Designing a nanobody against a homeodomain-only protein

The target is homeodomain-only protein-like isoform X6 from Elasmobranchii: MEATALEPGAMHRGTAGNCDPLATLKADQIQLLEDNFARRRQPDASSLMLISAECGLTEEATALWFKQRNAKWRQSEGFPPESTSVKD

The starting nanobody, numbered sequentially along its chain, is: QVQLVESGGGLVQAGGSLRLACIASGRTSSIERMAWFRQAPGKEREFVAAIRFYKGSTYYGESVKGRFTISRDNAKNTVYLQMNRLKPEDTAVYFCAAEVRLSDSSSDPEYRVFWGQGTQVTVSS

Computed backbone of the complex, before any changes:
């Protein structure tokens, strides 16, 4: 059990706990996001606002989805890993 | 450039209906979706409804689902919002938005969102 005092409004990022805001996406939301990804892999801020509104997501959650989806797309295309460049 | 003009707002009693129109002009052939948003005094702008021009798919905010219907006149680049069973809480300025594809670049096409000036809807109890 973590003994550190809890701070109001503060959250630790990078904890092992997995609070994925995208874990509750419905099938129709995923279909919408995938369709938008097929049109443009990296939407700008204006398009992101409209996509998030259609999907019923915050802009932050929508941006996170696109980041993760781009990473998956890069891996499926056989691109070299870029997320970590730790020396071996 | 795309210009958007909203019309059809006004005063209506609770339980009544209104139909808003948003007419697009200019380079309208590249509009890919249009949407309605609304903003009440002292509140943040809220998504109301959207329609994709190619497939005609429609999407609604939770507060209006089942009461409002968005539709498109294919011949006129006009989008309608049919608002039924209106409530005082629906009182707001309603804005039309259009997402326009500016470039046919295959690798990362450019899009821009254009906004209308808004039309006032007031629902009295």
């Amino acid at each position: 059990m973590e003994a550190t005092a809890l701070e109001p409004g503060a959250m630790h990022r990078g904890t092992a706990g997995n609070c994925d805001p995208l874990a509750t996406l419905k099938a129709d939301q995923i279909q919408l996001l995938e369709d938008n990804f097929a049109r443009r892999r990296q939407p700008d801020a204006s398009s992101l606002m409209l996509i998030s509104a259609e999907c019923g997501l915050t802009e932050e959650a929508t941006a996170l989805w696109f980041k993760q989806r781009n990473a998956k797309w890069r891996q499926s295309e056989g691109f070299p890993p870029e997320s970590t460049s730790v020396k071996d | 450039q795309v210009q958007l003009v909203e019309s059809g707002g006004g005063l209506v009693q609770a339980g009544g209906s209104l139909r808003l129109a948003c007419i697009a002009s200019g380079r309208t052939s590249s509009i890919e979706r249009m949407a309605w948003f609304r903003q009440a005094p002292g509140k943040e702008r809220e998504f109301v409804a959207a329609i994709r021009f190619y497939k005609g798919s429609t999407y609604y905010g939770e507060s209006v689902k089942g009461r409002f219907t968005i539709s498109r006149d294919n011949a006129k680049n006009t989008v309608y919002l049919q608002m039924n069973r209106l409530k005082p809480e629906d009182t707001a300025v309603y804005f039309c938005a259009a997402e326009v594809r500016l470039s046919d670049s295959s690798s990362d096409p450019e899009y821009r969102v254009f906004w209308g000036q808004g039309t006032q809807v007031t629902v009295s109890s």

Every structure and outcome here is a computed prediction, and none rests on a binding measurement.

1. Problem: What do the binder replacements p.Glu32Asp in CDR1 and p.Ser107Asp in CDR3 do together? Solution: The modelled interface improves, and this design becomes the baseline. Asp32 keeps the salt bridge that Glu32 makes with target Arg39. Where Ser107 only grazes target Arg41, Asp107 forms a salt bridge, and binder Asp108 gains a hydrogen bond to that arginine's backbone. Added negative charge seems to suit this arginine-rich target loop, though the round cannot separate the replacements.

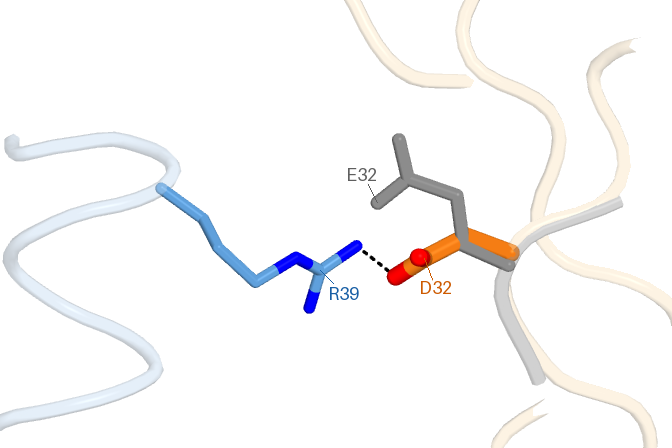
The replacement p.Glu32Asp beside target Arg39, with the old side chain gray, the new one orange and target residues blue. Here and below, any dashes link polar atoms that lie close in one sampled model; the text counts only contacts that most of the models share.

2. Problem: How does the binder take p.Arg33Phe in CDR1 with p.Val113Gln in CDR3? Solution: The modelled interface deteriorates sharply, and no reliable pose emerges. In the baseline, Arg33 hydrogen-bonds to target Asn36 and pairs with target Glu54, while Val113 rests against target Ser46 and Leu50. Without a pose, neither new side chain can be assessed.

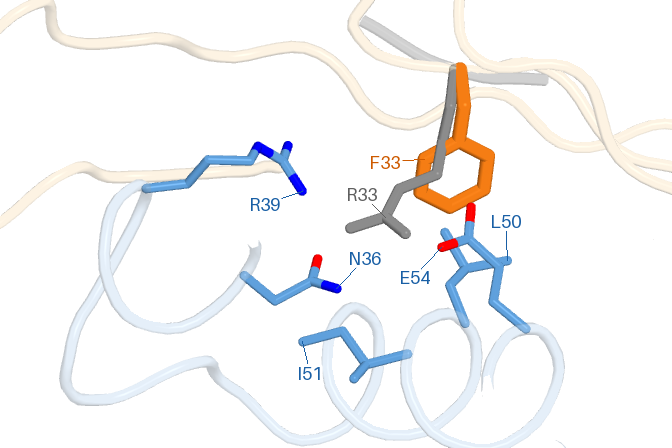
The replacement p.Arg33Phe, laid onto the baseline pose, near target Asn36, Arg39, Leu50 and Glu54.

3. Problem: Does reverting the binder's position 32 with p.Asp32Glu matter? Solution: The modelled interface is essentially unchanged, so Asp32 stays. Either acid reaches target Arg39. Since this variant differs from the start only by Asp107, that residue appears to account for the gain in round 1.

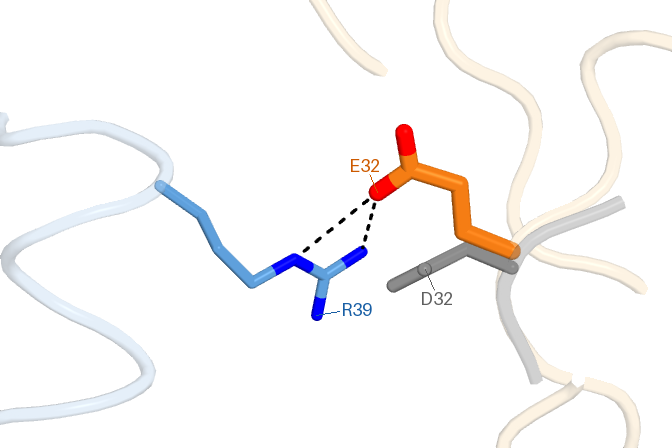
The replacement p.Asp32Glu beside target Arg39.

4. Problem: What follows from p.Glu99Lys and p.Asp108Gln, both in CDR3? Solution: The modelled interface deteriorates severely, leaving the binder's placement uncertain. In the baseline, Glu99 bridges to target Arg39, hydrogen-bonds to Ser47 and lies against Leu50, while binder Asp108 holds the backbone of target Arg41. Reversing one negative charge and erasing another probably suits these arginines poorly, but the blame cannot be divided.

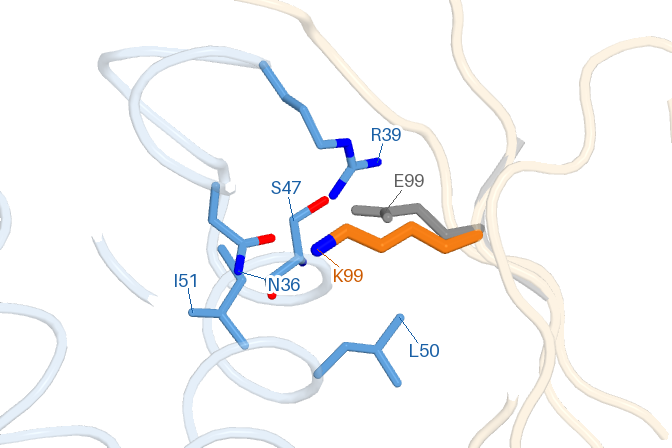
The replacement p.Glu99Lys, laid onto the baseline pose, near target Arg39, Ser47 and Leu50.

5. Problem: What about the charge-preserving pair p.Arg52Lys in CDR2 and p.Asp108Glu in CDR3? Solution: The modelled interface deteriorates, and the baseline stands. Lys52 retains the salt bridge to target Glu54 and sheds Arg52's close approach to target Arg39. Glu108 trades a hydrogen bond to the backbone of target Arg41 for one to that of Gln42, and adds a salt bridge with Arg41. These contacts look favorable and do not explain the decline.

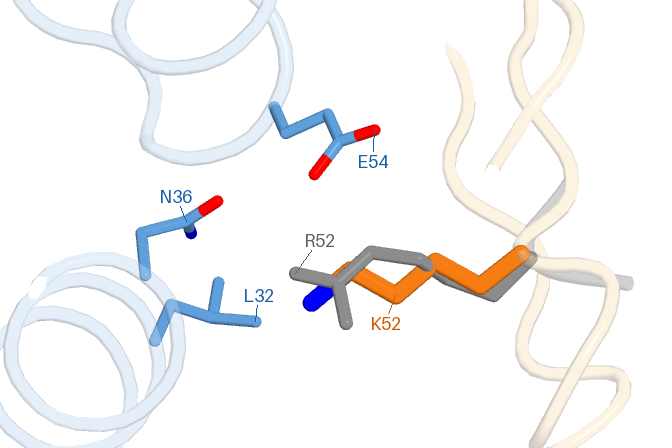
The replacement p.Arg52Lys near target Leu32, Asn36 and Glu54.

6. Problem: What happens when p.Arg33Ala trims a CDR1 side chain to a methyl group? Solution: The modelled interface improves greatly, making this the new baseline. Arg33 bonds with target Asn36 and Glu54, but also brings its positive charge close to target Arg39. Ala33 merely brushes target Leu50. Binder Phe47 and Ala50 now settle against target Glu54, although binder Val113 leaves target Leu50 and binder Arg52 lies near target Arg40. The likely lesson is that Arg33 costs more, perhaps through repulsion, than its bonds repay.

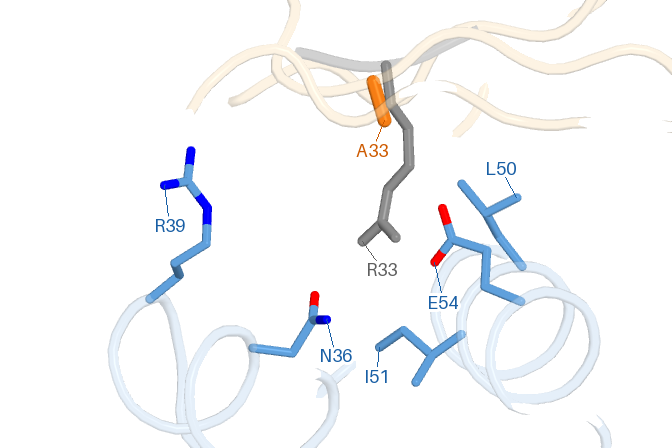
The replacement p.Arg33Ala near target Asn36, Arg39, Leu50 and Glu54.

7. Problem: How does CDR3 respond to p.Asp108Gly? Solution: The modelled interface deteriorates, so Asp108 is kept. The aspartate lies against target Arg41 and hydrogen-bonds to its backbone, whereas glycine makes no lasting contact. Binder Asp107 also loses its salt bridge to Arg41, and binder Val113 its hydrogen bond to target Ser46. Glycine may leave the loop too flexible to position these neighbors.

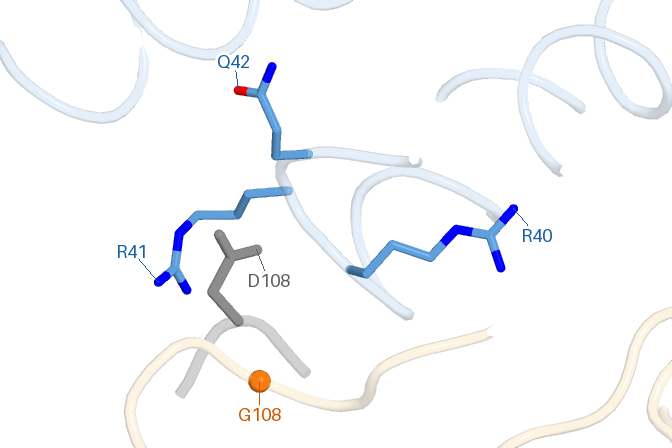
The replacement p.Asp108Gly near target Arg40, Arg41 and Gln42.

8. Problem: What comes of p.Asp32Asn in CDR1 combined with p.Arg52Tyr in CDR2? Solution: A large deterioration follows, with no dependable pose for the modelled interface. In the baseline, binder Asp32 pairs with target Arg39 and binder Arg52 with target Glu54. Neutral side chains cannot form these salt bridges, which plausibly explains the result, though either replacement could dominate.

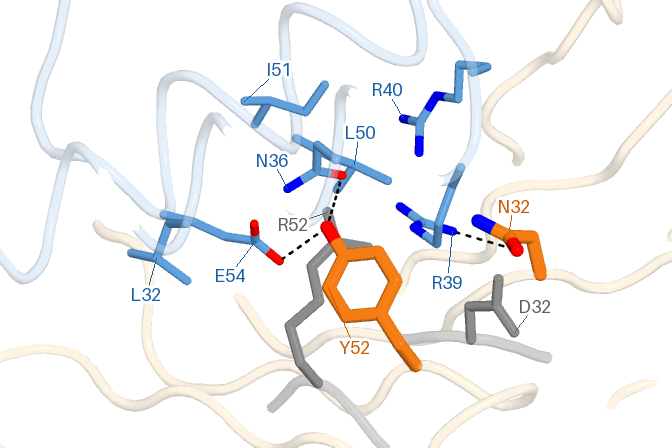
The replacements p.Arg52Tyr and p.Asp32Asn near target Arg39, Arg40 and Glu54.

9. Problem: How does an acid fare in place of a CDR3 aromatic, with p.Tyr111Glu? Solution: The modelled interface deteriorates heavily, and the replacement is dropped. Tyr111 lies against target Arg40, while Glu111 forms salt bridges with both Arg39 and Arg40. Other contacts appear, but binder Asp32 loses target Arg39, and framework Phe37 and Phe47 lose target Ala53 and Glu54, respectively. The new acid may compete for Arg39 and pull the binder away from its framework packing.

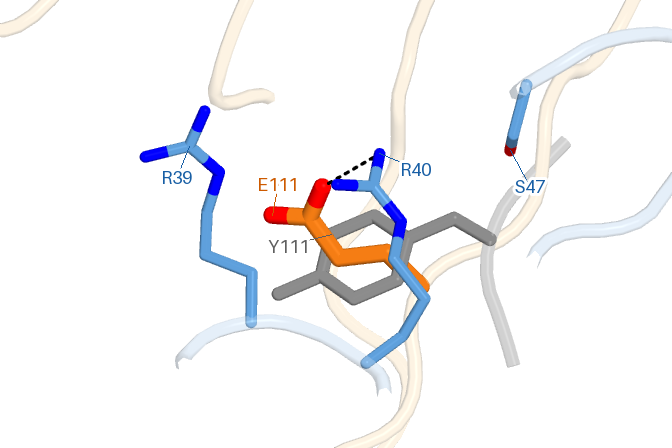
The replacement p.Tyr111Glu near target Arg39, Arg40 and Ser47.

10. Problem: Where do p.Tyr59Lys in CDR2 and p.Pro109Asp in CDR3 lead? Solution: The modelled interface deteriorates, and neither is carried forward. Lys59 preserves the tyrosine's packing against target Leu32 and Glu54 and adds a salt bridge to target Asp28. Pro109 rests on target Arg40, but Asp109 only skims Arg39, and binder Asp107 and Asp108 let go of target Arg41. The losses cluster around position 109, which casts suspicion there without isolating it.

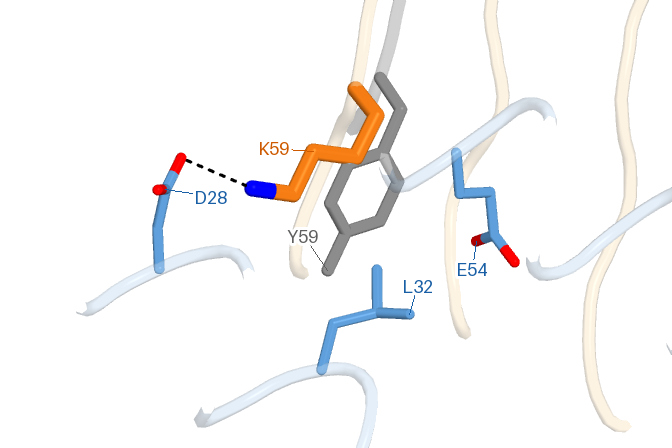
The replacement p.Tyr59Lys near target Asp28, Leu32 and Glu54.

11. Problem: Does p.Asp32Glu behave differently now that its binder neighbor is Ala33? Solution: Again the modelled interface holds about level, and Asp32 remains. Both side chains form the salt bridge with target Arg39, so their length seems to matter little.

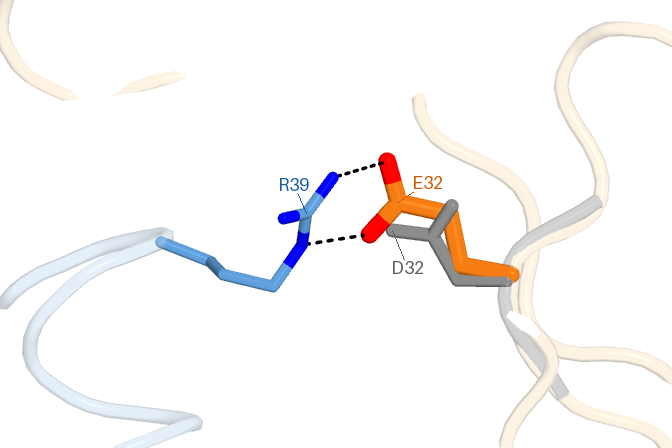
The replacement p.Asp32Glu next to target Arg39.

12. Problem: What does the larger side chain of p.Val113Tyr do in CDR3? Solution: The modelled interface deteriorates markedly, so valine stays. Val113 nestles against target Ser46 and hydrogen-bonds to it through the backbone, whereas Tyr113 lies against Ser47 instead. Binder Glu99 loses its hydrogen bond to target Ser47, binder Lys55 its salt bridge to target Asp35, and binder Ala50 its contact with target Glu54. Such scattered losses suggest that a longer side chain here shifts the whole binder.

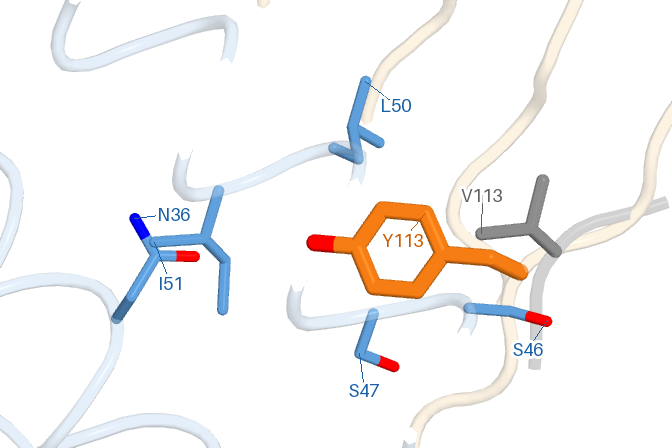
The replacement p.Val113Tyr near target Ser46, Ser47 and Leu50.

13. Problem: What does an aromatic ring bring to CDR1 through p.Ala33Phe? Solution: The modelled interface comes out about the same, and Ala33 is retained. Phe33 packs against target Leu50 and Glu54, where alanine hardly makes contact, and binder Val113 regains Leu50. In exchange, binder Phe37 loses target Ala53, and binder Phe47 and Ala50 lose target Glu54. Round 6 therefore seems to reward removing arginine rather than reducing size. This variant also differs from that of round 2 only at position 113, implicating Gln113 in that decline.

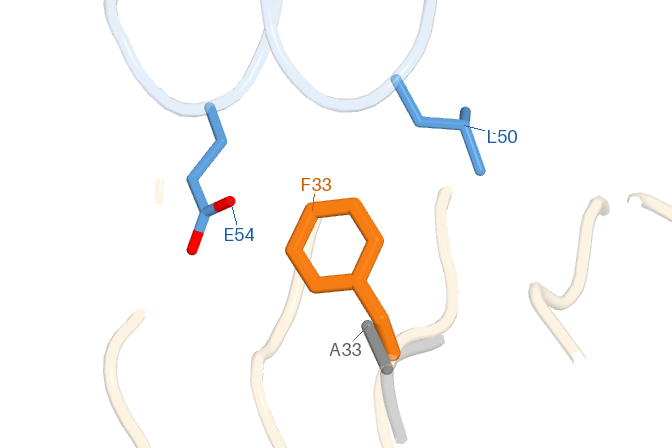
The replacement p.Ala33Phe beside target Leu50 and Glu54.

14. Problem: How does p.Pro109Glu affect CDR3? Solution: The modelled interface deteriorates substantially, and the baseline keeps its proline. Glu109 still lies against target Arg40, and binder Val113 picks up target Met49, yet binder Asp107 and Asp108 lose their hold on target Arg41. Proline restricts the backbone, so it probably shapes the loop that presents those aspartates.

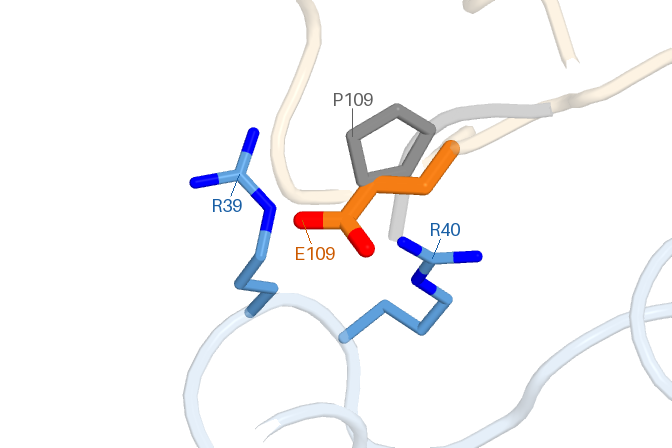
The replacement p.Pro109Glu near target Arg39 and Arg40, with the old binder laid onto the new pose.

15. Problem: Does the choice of basic residue in CDR3 matter for p.Arg112Lys? Solution: Little changes in the modelled interface, and Arg112 stays. The arginine has only glancing contact with target Asp44 and Ser46, and the lysine with Ser46 alone. This position appears peripheral.

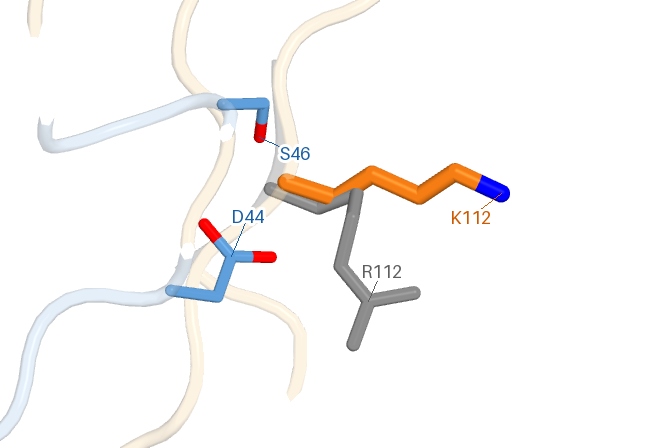
The replacement p.Arg112Lys near target Asp44 and Ser46.

16. Problem: What happens with a nonpolar substitute in CDR3, p.Pro109Leu? Solution: The modelled interface deteriorates steeply, and the baseline is unchanged. Leu109 gives up proline's packing on target Arg40 and just grazes Arg39. Binder Asp107 and Asp108 again disengage from target Arg41. Acidic and nonpolar substitutes share this loss, supporting a role for proline's backbone geometry.

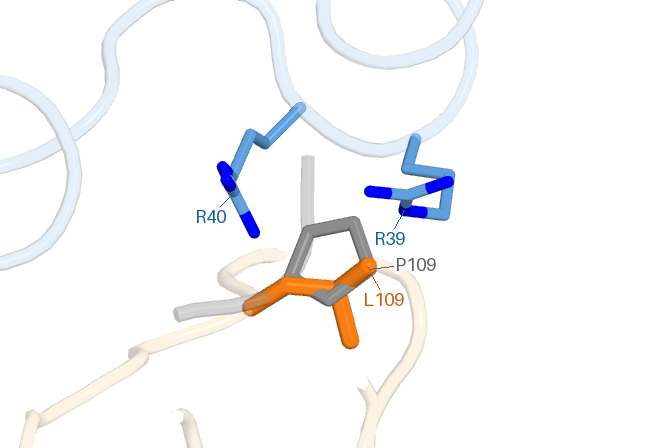
The replacement p.Pro109Leu near target Arg39 and Arg40.

17. Problem: What does p.Arg52Lys do in CDR2 on its own? Solution: The modelled interface deteriorates, so Arg52 is kept. Lys52 maintains the salt bridge to target Glu54 and avoids the like charge of target Arg40, but loses arginine's packing against Glu54. Binder Tyr54 gains contact with target Arg39, while binder Val113 loses its hydrogen bond to target Ser46. Arginine's broad, flat tip may seat the binder better, which would also fit round 5.

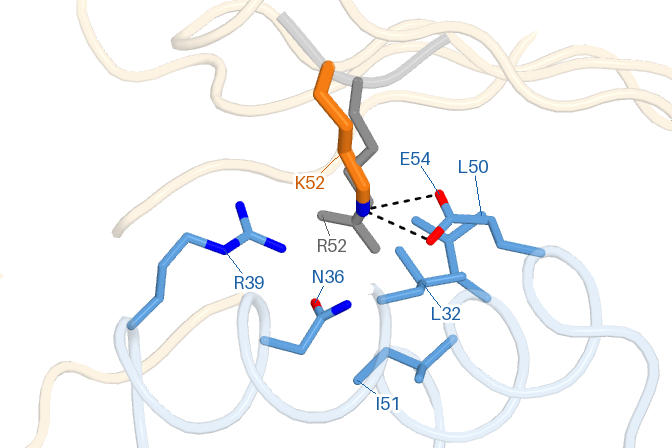
The replacement p.Arg52Lys near target Asn36, Arg39 and Glu54.

The best design is the baseline from round 6, carrying p.Glu32Asp, p.Arg33Ala and p.Ser107Asp. Its modelled interface is confidently predicted and greatly improved over the start.

Its sequence is: QVQLVESGGGLVQAGGSLRLACIASGRTSSIDAMAWFRQAPGKEREFVAAIRFYKGSTYYGESVKGRFTISRDNAKNTVYLQMNRLKPEDTAVYFCAAEVRLSDSSDDPEYRVFWGQGTQVTVSS

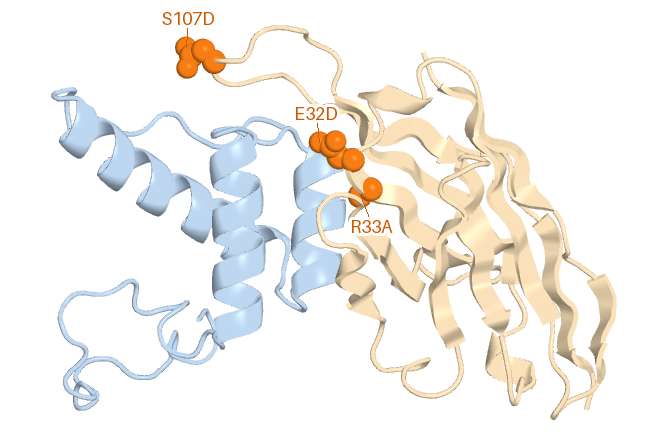
The final complex, with the target pale blue, the binder pale orange and side chains that differ from the start as orange spheres.

The predictions favor a binder that meets the target's arginine loop with well-placed acids: Asp or Glu at position 32 for target Arg39, Glu99 for target Arg40 and Ser47, and Asp107 and Asp108 for target Arg41. Binder Pro109 and Tyr111 pack against target Arg40, with the proline apparently setting the loop's shape.

Along the target's helices, the predictions favor binder Arg52 against target Glu54 and a compact Val113 against target Ser46. Binder Lys55 pairs with target Asp35, and binder Tyr59 covers target Leu32 and Glu54. Framework Phe37, Phe47 and Trp115, never varied here, supply packing across target Met49, Leu50 and Ala53. Binder position 33 does well with a nonpolar residue, either Ala or Phe.

The predictions argue against giving the binder Arg at 33, Lys at 52, Gly at 108, Glu at 111, Tyr or Gln at 113, or any tested substitute for Pro109. An added salt bridge appears to help only when the surrounding contacts survive it.